# Nanobody swaps against acylphosphatase

The target is acylphosphatase: MEKAWAHLFIKGRVQGVFFRAFTRNVAVKLGLNGWVKNLYDGSVEAVFEGDKELIGQAIEHCRMGPPGAYVDDIEVTWEGYSGRERGFEVRY

The starting nanobody, numbered sequentially along the chain like the target: QVQLVESGGGSVQAGGSLRLSCAASGSTSGIRIMGWYRQAPGKQRELVAAITRDGFTNYADFVKGRFTISRDNAKNTVYLQMNSLKPEDTAVYYCKAVALSSGNPYKFTDYWGQGTQVTVSS

In silico complex, binder last:
């Protein structure tokens, strides 16, 4: 199956609502590598690397978000798979 | 483009029930998430419930146990069964659909209904 790398900027009321933990749980369940972090502008930044179809599912889960979140938009940039990501990390 | 039409709103006594429906039409094949939001006068619009195409649900904390979201994918329709209604549930309820856009990069488009009034009297 096709593998990819995807870079996300998640906008809205997305900090202080357990968004990073939610994102890690999604990634772990789907077997995706990458990371997630809060940005100073109030958005959440994430990377997923792995099966392209499963990355699509992860993005859909992030768009819905955890309870308490209000996701306005997700900007997604796709690149080819390089294997640069190891595991899934919450960054601070 | 996607059009959303809500129905089922109205007035009801506290403790009563209502069932909201939202039918999507147009370019519906890309719809991934449907849901319900509400807005009372002077308040921000807030999530009530959302459901993915695969049936995963997300409920606001204030809903717990009283409302149920469901989806008929063949009809592109989402439902909100609202039980044990309280006066504080009085609001305009909006249907939302989140659809994939075509092209690359991958991007979502939001569609909103016009809203349906729910009024709960004590």
């Amino acid at each position: 199956m096709e593998k990819a790398w995807a870079h996300l900027f998640i906008k809205g009321r997305v900090q202080g609502v357990f968004f990073r933990a939610f994102t890690r749980n999604v990634a772990v369940k789907l077997g995706l590598n990458g990371w997630v972090k809060n940005l100073y502008d109030g958005s959440v930044e994430a990377v997923f690397e792995g099966d392209k179809e499963l990355i699509g599912q992860a993005i859909e889960h992030c768009r819905m978000g955890p309870p308490g979140a209000y996701v306005d938009d997700i900007e997604v940039t796709w690149e080819g798979y390089s294997g640069r990501e190891r595991g899934f990390e919450v960054r601070y | 483009q996607v059009q959303l039409v809500e129905s089922g709103g109205g007035s009801v006594q506290a403790g009563g029930s209502l069932r909201l429906s939202c039918a999507a039409s147009g370019s519906t094949s890309g719809i991934r998430i449907m849901g319900w939001y509400r807005q009372a006068p002077g308040k921000q619009r807030e999530l009530v419930a959302a459901i993915t195409r695969d049936g995963f649900t997300n409920y606001a904390d204030f809903v717990k146990g009283r409302f149920t979201i469901s989806r008929d994918n063949a009809k592109n329709t989402v439902y909100l069964q609202m039980n044990s209604l309280k006066p504080e549930d009085t609001a305009v309820y909006y249907c939302k659909a989140v659809a994939l856009s075509s092209g690359n990069p991958y991007k979502f488009t939001d569609y909103w209904g016009q809203g349906t009034q729910v009024t709960v009297s004590s």

All structures here are computed, and every change in binding is a model's judgment of a predicted interface, not a measurement.

## 1. Y106→F

Binder Y106, in CDR3, rests against V76 and W78 on a target strand. Swapping it for phenylalanine is predicted to leave binding about the same, so the starting design remains the running best. F106 keeps W78 but loses V76, which suggests that the hydroxyl adds little here.

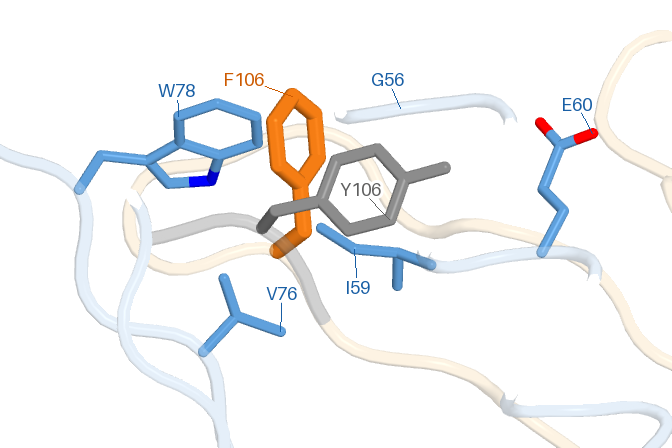
Y106→F near target V76 and W78, with the old side chain gray, the new one orange and target residues blue. Throughout, dashed lines are the polar contacts of just the one model drawn; the text follows the consensus of the predictions, so the two can differ.

## 2. N58→H

In CDR2, binder N58 lies against target M64 and P67 and hydrogen-bonds to the backbone of G65. Histidine is predicted to impair binding and is not kept. The model cannot place this candidate reliably. A ring may fit the target loop less well than the compact amide.

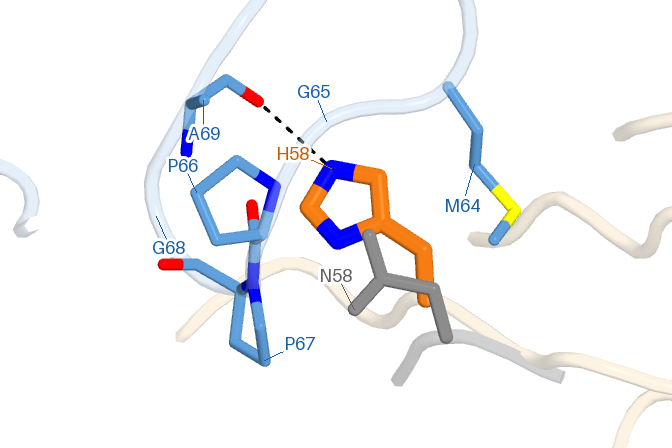
N58→H beside target M64, G65, P66 and P67.

## 3. D54→Y and T57→A

Neither of these CDR2 residues touches the target consistently. Together, the swaps are predicted to improve binding, and this candidate becomes the running best.

Y54 now lies across Q57, E60 and H61 on a target helix, while binder A57 stays out of contact. Binder T52 gains contact with target H61, and binder Q44 loses its hydrogen bond to target R13. Replacing an acid near E60 with a broad ring is the likelier source of the gain, though this pair does not separate the two swaps.

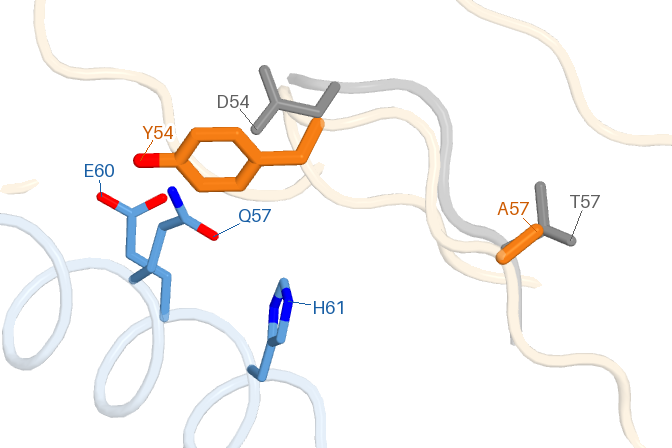
D54→Y and T57→A, with target Q57, E60 and H61.

## 4. R32→Y and Y54→N

Binder R32, in CDR1, leans on target E60 and forms a salt bridge with it, while Y54 covers target Q57, E60 and H61. This pair is predicted to impair binding severely and is dropped. No dependable complex emerges. Losing the ring at 54, adding one at 32, or both could be responsible.

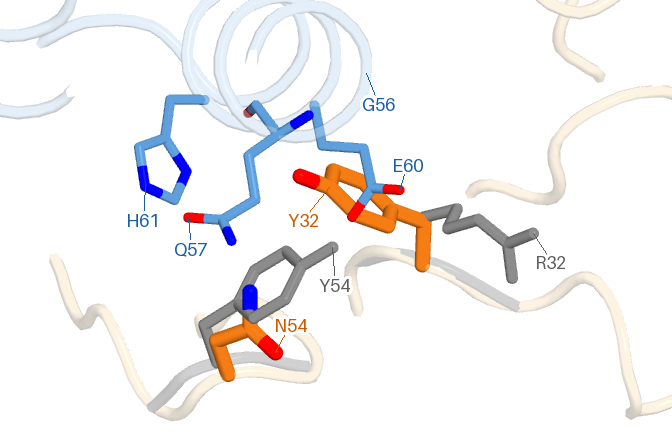
R32→Y and Y54→N, laid onto the earlier design's pose near target Q57, E60 and H61.

## 5. R53→K

In the running best, R53 of CDR2 makes a salt bridge to target E60. Lysine is predicted to impair binding sharply, so arginine stays.

K53 finds no lasting partner, and the binder also loses the contacts of L47 with target P67 and T52 with target H61. Positive charge alone seems insufficient: arginine's reach and flat, hydrogen-bonding tip probably suit this carboxylate better.

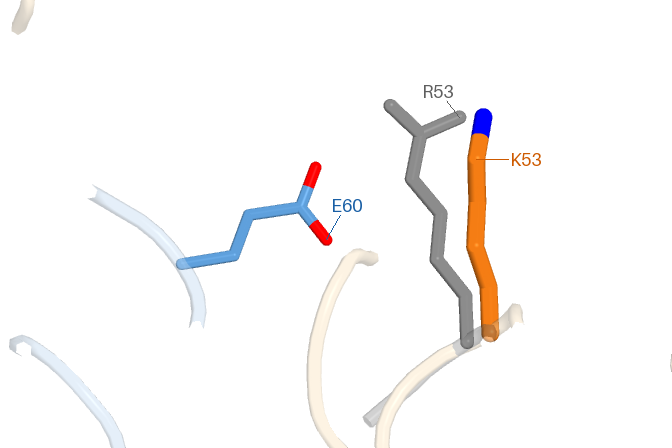
R53→K with target E60.

## 6. R32→S

This swap shortens the CDR1 arginine that touches target E60 and pairs with its charge. The model predicts that it improves binding, making this the running best.

S32 still touches E60 and now hydrogen-bonds to it, and binder Y54 gains a hydrogen bond to E60 too. With binder R53 already supplying a positive charge, a small hydroxyl side chain may let the neighbors settle around the glutamate more comfortably.

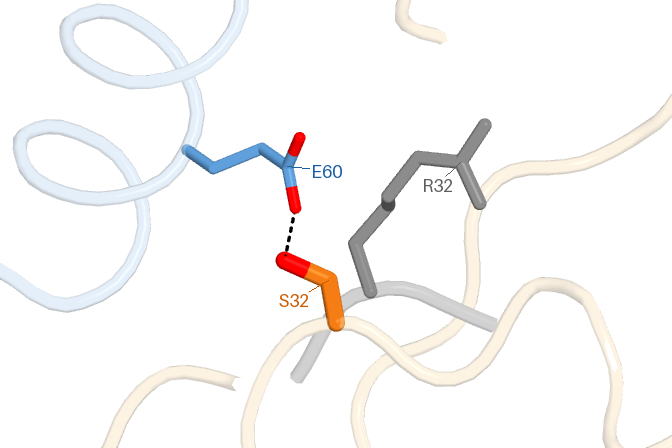
R32→S with target E60.

## 7. F56→R and D110→K

Binder F56, in CDR2, contacts target V26, K29 and H61. Binder D110, in CDR3, forms a salt bridge with target R63. The two swaps are predicted to impair binding greatly, and neither is carried forward.

The candidate's placement is uncertain. Each swap would put a positive charge near a positive target residue, K29 or R63, so either could plausibly do the damage.

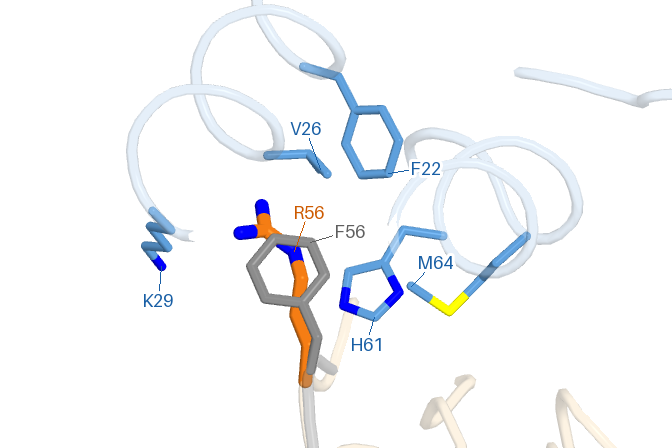
F56→R, laid onto the earlier design's pose near target F22, V26, K29, H61 and M64.

## 8. Y54→D

Binder Y54 spans target Q57, E60 and H61 and hydrogen-bonds to E60. Aspartate here is predicted to impair binding heavily, and the running best stands.

D54 puts a negative charge next to E60. The salt bridge from binder R53 to E60 disappears, as does the contact of binder L47 with target P67. Repulsion and lost packing probably both contribute. Because binder A57 is still present, this supports tyrosine as the useful swap in candidate 3.

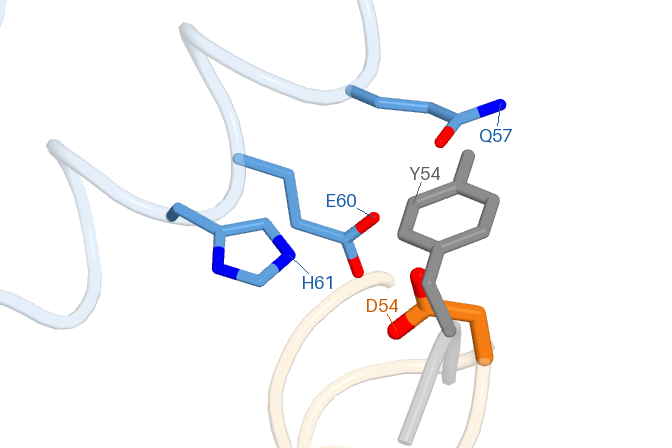
Y54→D with target Q57, E60 and H61.

## 9. N58→I and F108→E

Binder N58 touches target M64 and P67 and bonds to the G65 backbone, while F108, in CDR3, sits against target R63. The pair is predicted to impair binding by a wide margin and is set aside.

The model finds no trustworthy arrangement. Isoleucine cannot make the side-chain hydrogen bond, and glutamate gives up an aromatic face even though it could pair with R63. Their effects cannot be separated.

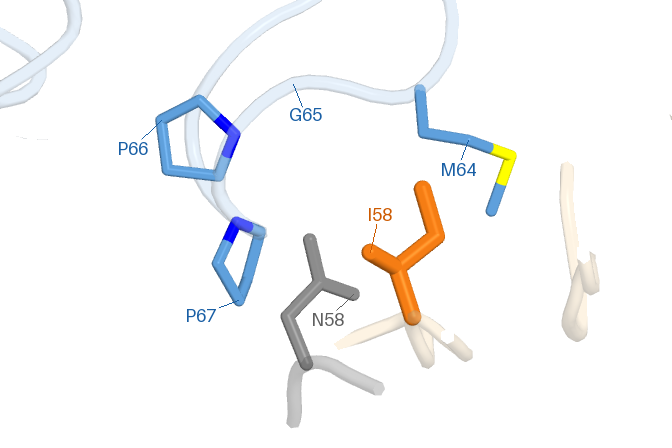
N58→I beside target M64, G65, P66 and P67.

## 10. T52→R

Binder T52, in CDR2, nestles against target H61 and M64. Arginine is predicted to impair binding drastically, so threonine remains. No reliable docked structure results, perhaps because a long, charged side chain cannot fit where the short one meets the helix.

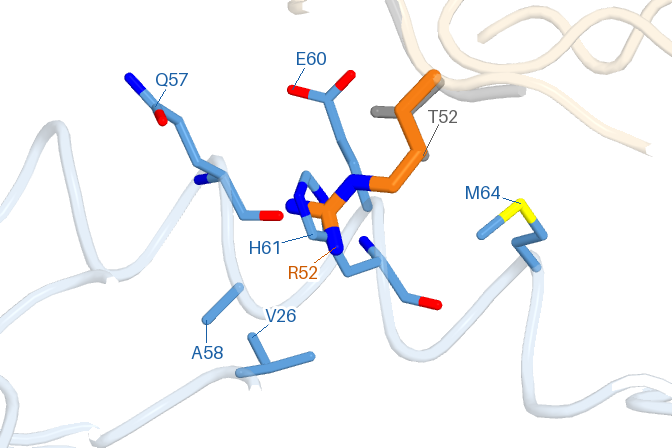
T52→R, laid onto the earlier design's pose near target E60, H61 and M64.

## 11. S32→E

Binder S32 touches target E60 and hydrogen-bonds to it. The prediction is that glutamate strongly impairs binding, and the swap is discarded. The complex is left poorly defined. A likely cause is that a hydrogen-bond donor gives way to a carboxylate that would repel E60.

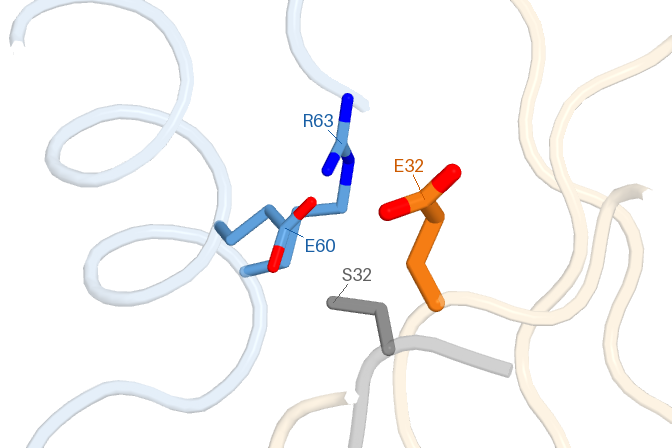
S32→E near target E60 and R63.

## 12. S101→I

Binder S101, in CDR3, has no consistent contact with the target. Isoleucine is predicted to improve binding and joins the running best.

I101 makes no consistent contact either, and the only contact change is that binder F56 loses target K29. The contacts do not explain the gain, though an effect on the shape of CDR3 is possible.

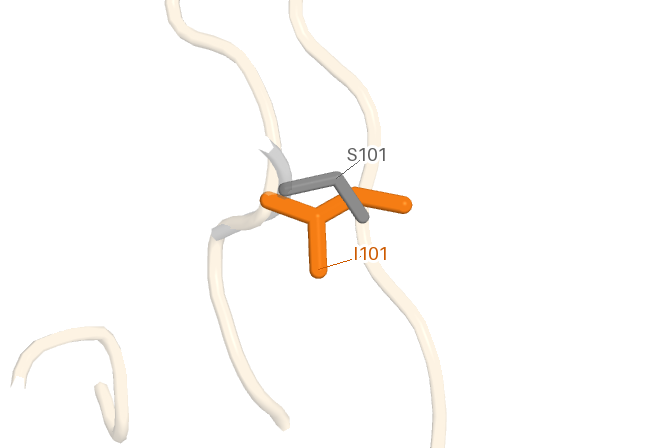
S101→I, with no target residue close enough to be drawn.

## 13. N58→Q and Y106→F

In the running best, binder N58 bonds to the target's G65 backbone and touches P67, while binder Y106 lies against target I59, V76 and W78. This combination is predicted to impair binding substantially and is not adopted.

Q58 keeps the hydrogen bond and touches M64, P66 and P67, and F106 keeps tyrosine's partners. However, binder L47 loses target P67, and binder T52 loses both its packing and its hydrogen bond with target H61. Since Y106→F alone changed little earlier, the longer amide is the main suspect, perhaps displacing its neighbors.

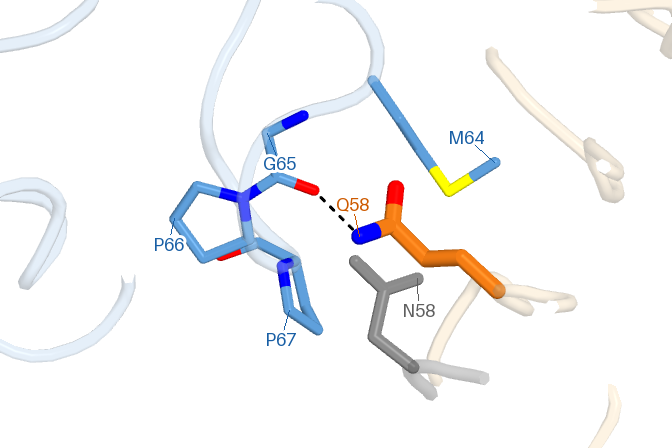
N58→Q beside target M64, G65, P66 and P67.

## 14. Y54→S

The swap replaces the binder ring that covers target Q57, E60 and H61 and bonds to E60. Serine is predicted to impair binding severely, so tyrosine stays.

S54 only grazes E60. Binder T52 gains E60 but loses its hold on H61, and binder L47 parts from target P67. Serine is uncharged, so removing the acid is apparently not enough: the position seems to need tyrosine's size and reach.

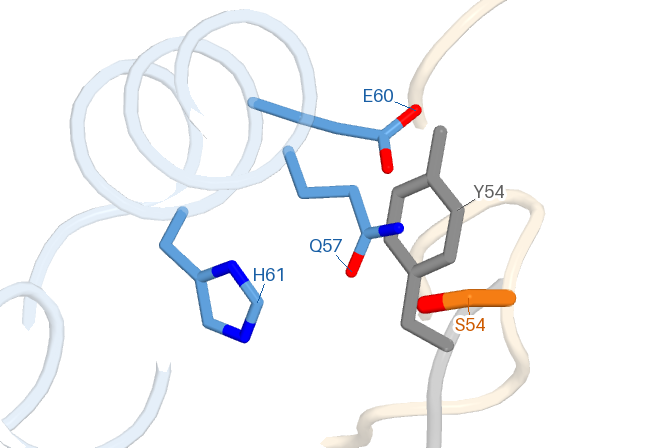
Y54→S with target Q57, E60 and H61.

## 15. R53→N

Binder R53 supplies the salt bridge to target E60. With asparagine, the swap is predicted to impair binding sharply and is dropped. The model cannot settle on a binding mode. Asparagine is shorter and neutral, and together with the lysine result this points to a need for arginine's geometry as well as its charge.

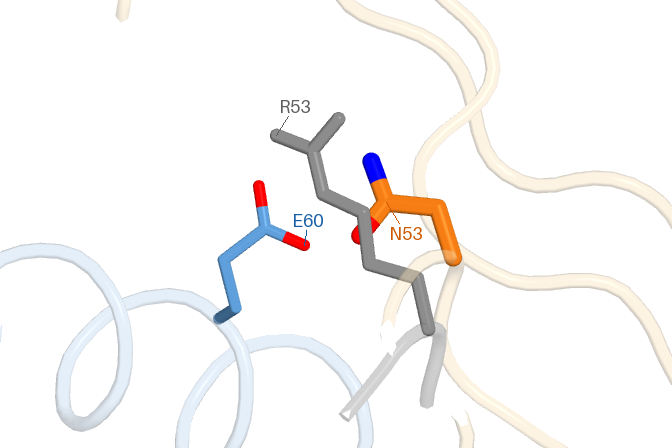
R53→N with target E60.

## 16. N104→K and Y106→F

Both positions are in CDR3, where N104 has no regular target partner and Y106 contacts target I59, V76 and W78. The pair is predicted to improve binding, and both swaps enter the running best.

K104 remains out of contact, while F106 lies against target G56, I59 and W78. Binder K107 gains a salt bridge to target D73 and a hydrogen bond to the backbone of I74. The loop may be sitting better along the target strand. Y106→F alone made little difference in the starting design, but N104→K is not tested alone, so the credit stays with the pair.

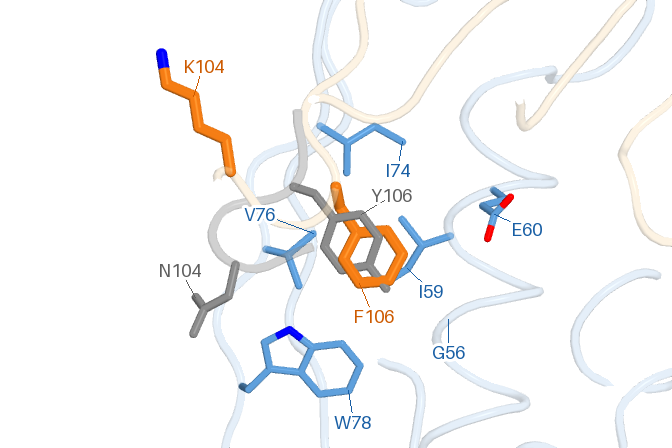
N104→K and Y106→F, with target G56, I59, I74, V76 and W78.

## 17. Y54→H and F106→V

Binder Y54 covers target Q57, E60 and H61 and bonds to E60, while binder F106 meets target G56, I59 and W78. These swaps are predicted to impair binding greatly, leaving the running best unchanged.

H54 keeps Q57 and the hydrogen bond but no longer packs against E60 or H61. V106 trades the ring's contacts for a hydrogen bond between its backbone and that of target V76. Binder P105 and K107 gain target E75, and binder F108 gains target I59, but binder L47 loses P67 and binder T52 loses H61. The new contacts apparently cannot offset the lost packing, and neither swap can be blamed alone.

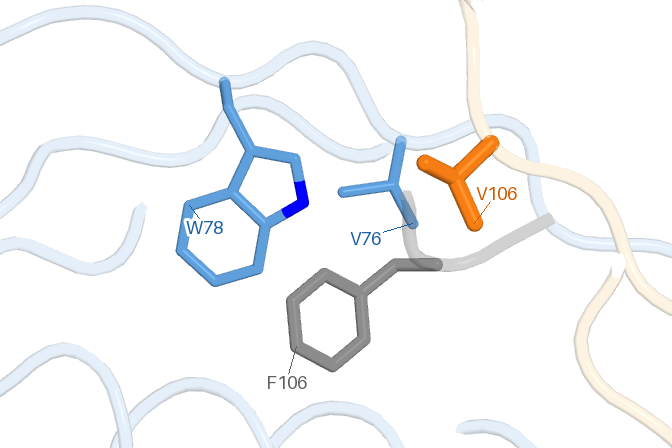
F106→V near target V76 and W78, with the old binder laid onto the new pose.

## 18. I51→V

Binder I51, in CDR2, just brushes target M64. Valine is predicted to make little difference to binding and is not carried forward. V51 touches M64 just as lightly, so the missing carbon probably matters little to the interface.

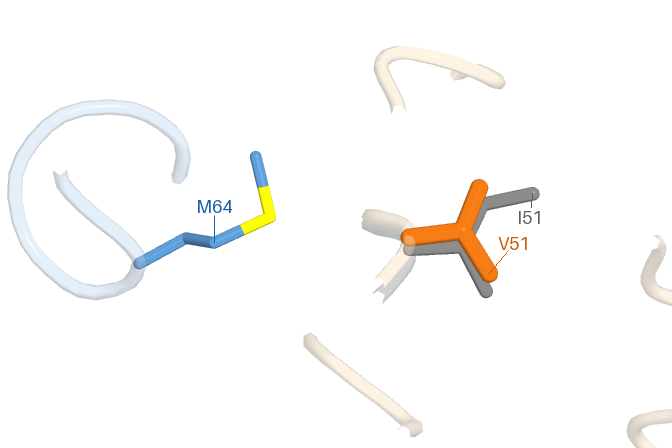
I51→V with target M64.

## The overall best

Candidate 16 is the overall best, carrying R32→S, D54→Y, T57→A, S101→I, N104→K and Y106→F. Together they are predicted to improve binding greatly over the start, and the modelled interface is confident.

Its sequence is: QVQLVESGGGSVQAGGSLRLSCAASGSTSGISIMGWYRQAPGKQRELVAAITRYGFANYADFVKGRFTISRDNAKNTVYLQMNSLKPEDTAVYYCKAVALISGKPFKFTDYWGQGTQVTVSS

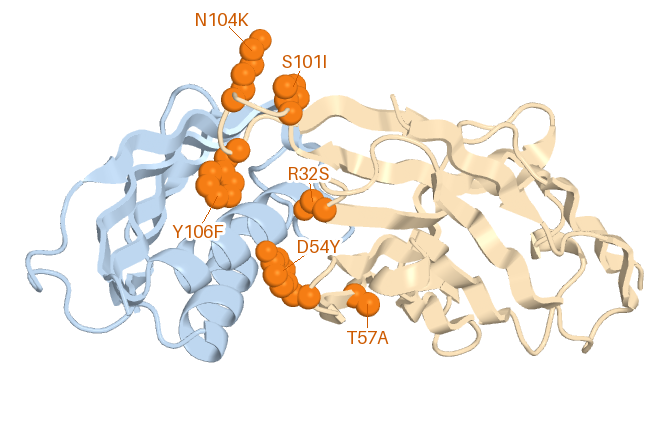
The whole final complex, with the target pale blue, the binder pale orange and side chains that differ from the start as orange spheres.

## What this target wants

The predictions favor a binder organized around target E60 and its helix. They prefer a small hydrogen-bond donor at binder position 32, arginine at 53, and tyrosine at 54, whose ring covers Q57, E60 and H61 while it bonds to the glutamate.

Further along, they favor compact side chains: binder T52 against target H61 and M64, and binder N58 reaching the G65 backbone. Binder I33 and A50 also meet M64, and binder F56 covers target F22, V26 and H61. The contacts of binder L47 with target P67 and T52 with H61 repeatedly vanish in poorer candidates, so they look worth protecting.

In CDR3, the favored design has an aromatic ring at 106 against target I59 and W78, V98 and F108 against target R63, and complementary charges: binder D110 for R63 and binder K107 for D73. Binder I101 and K104 accompany predicted gains without touching the target consistently.

The predictions argue against acids near E60, smaller side chains at 54, and larger ones at 52 or 58. Even conservative-looking swaps deserve caution, since lysine does not stand in for arginine at 53.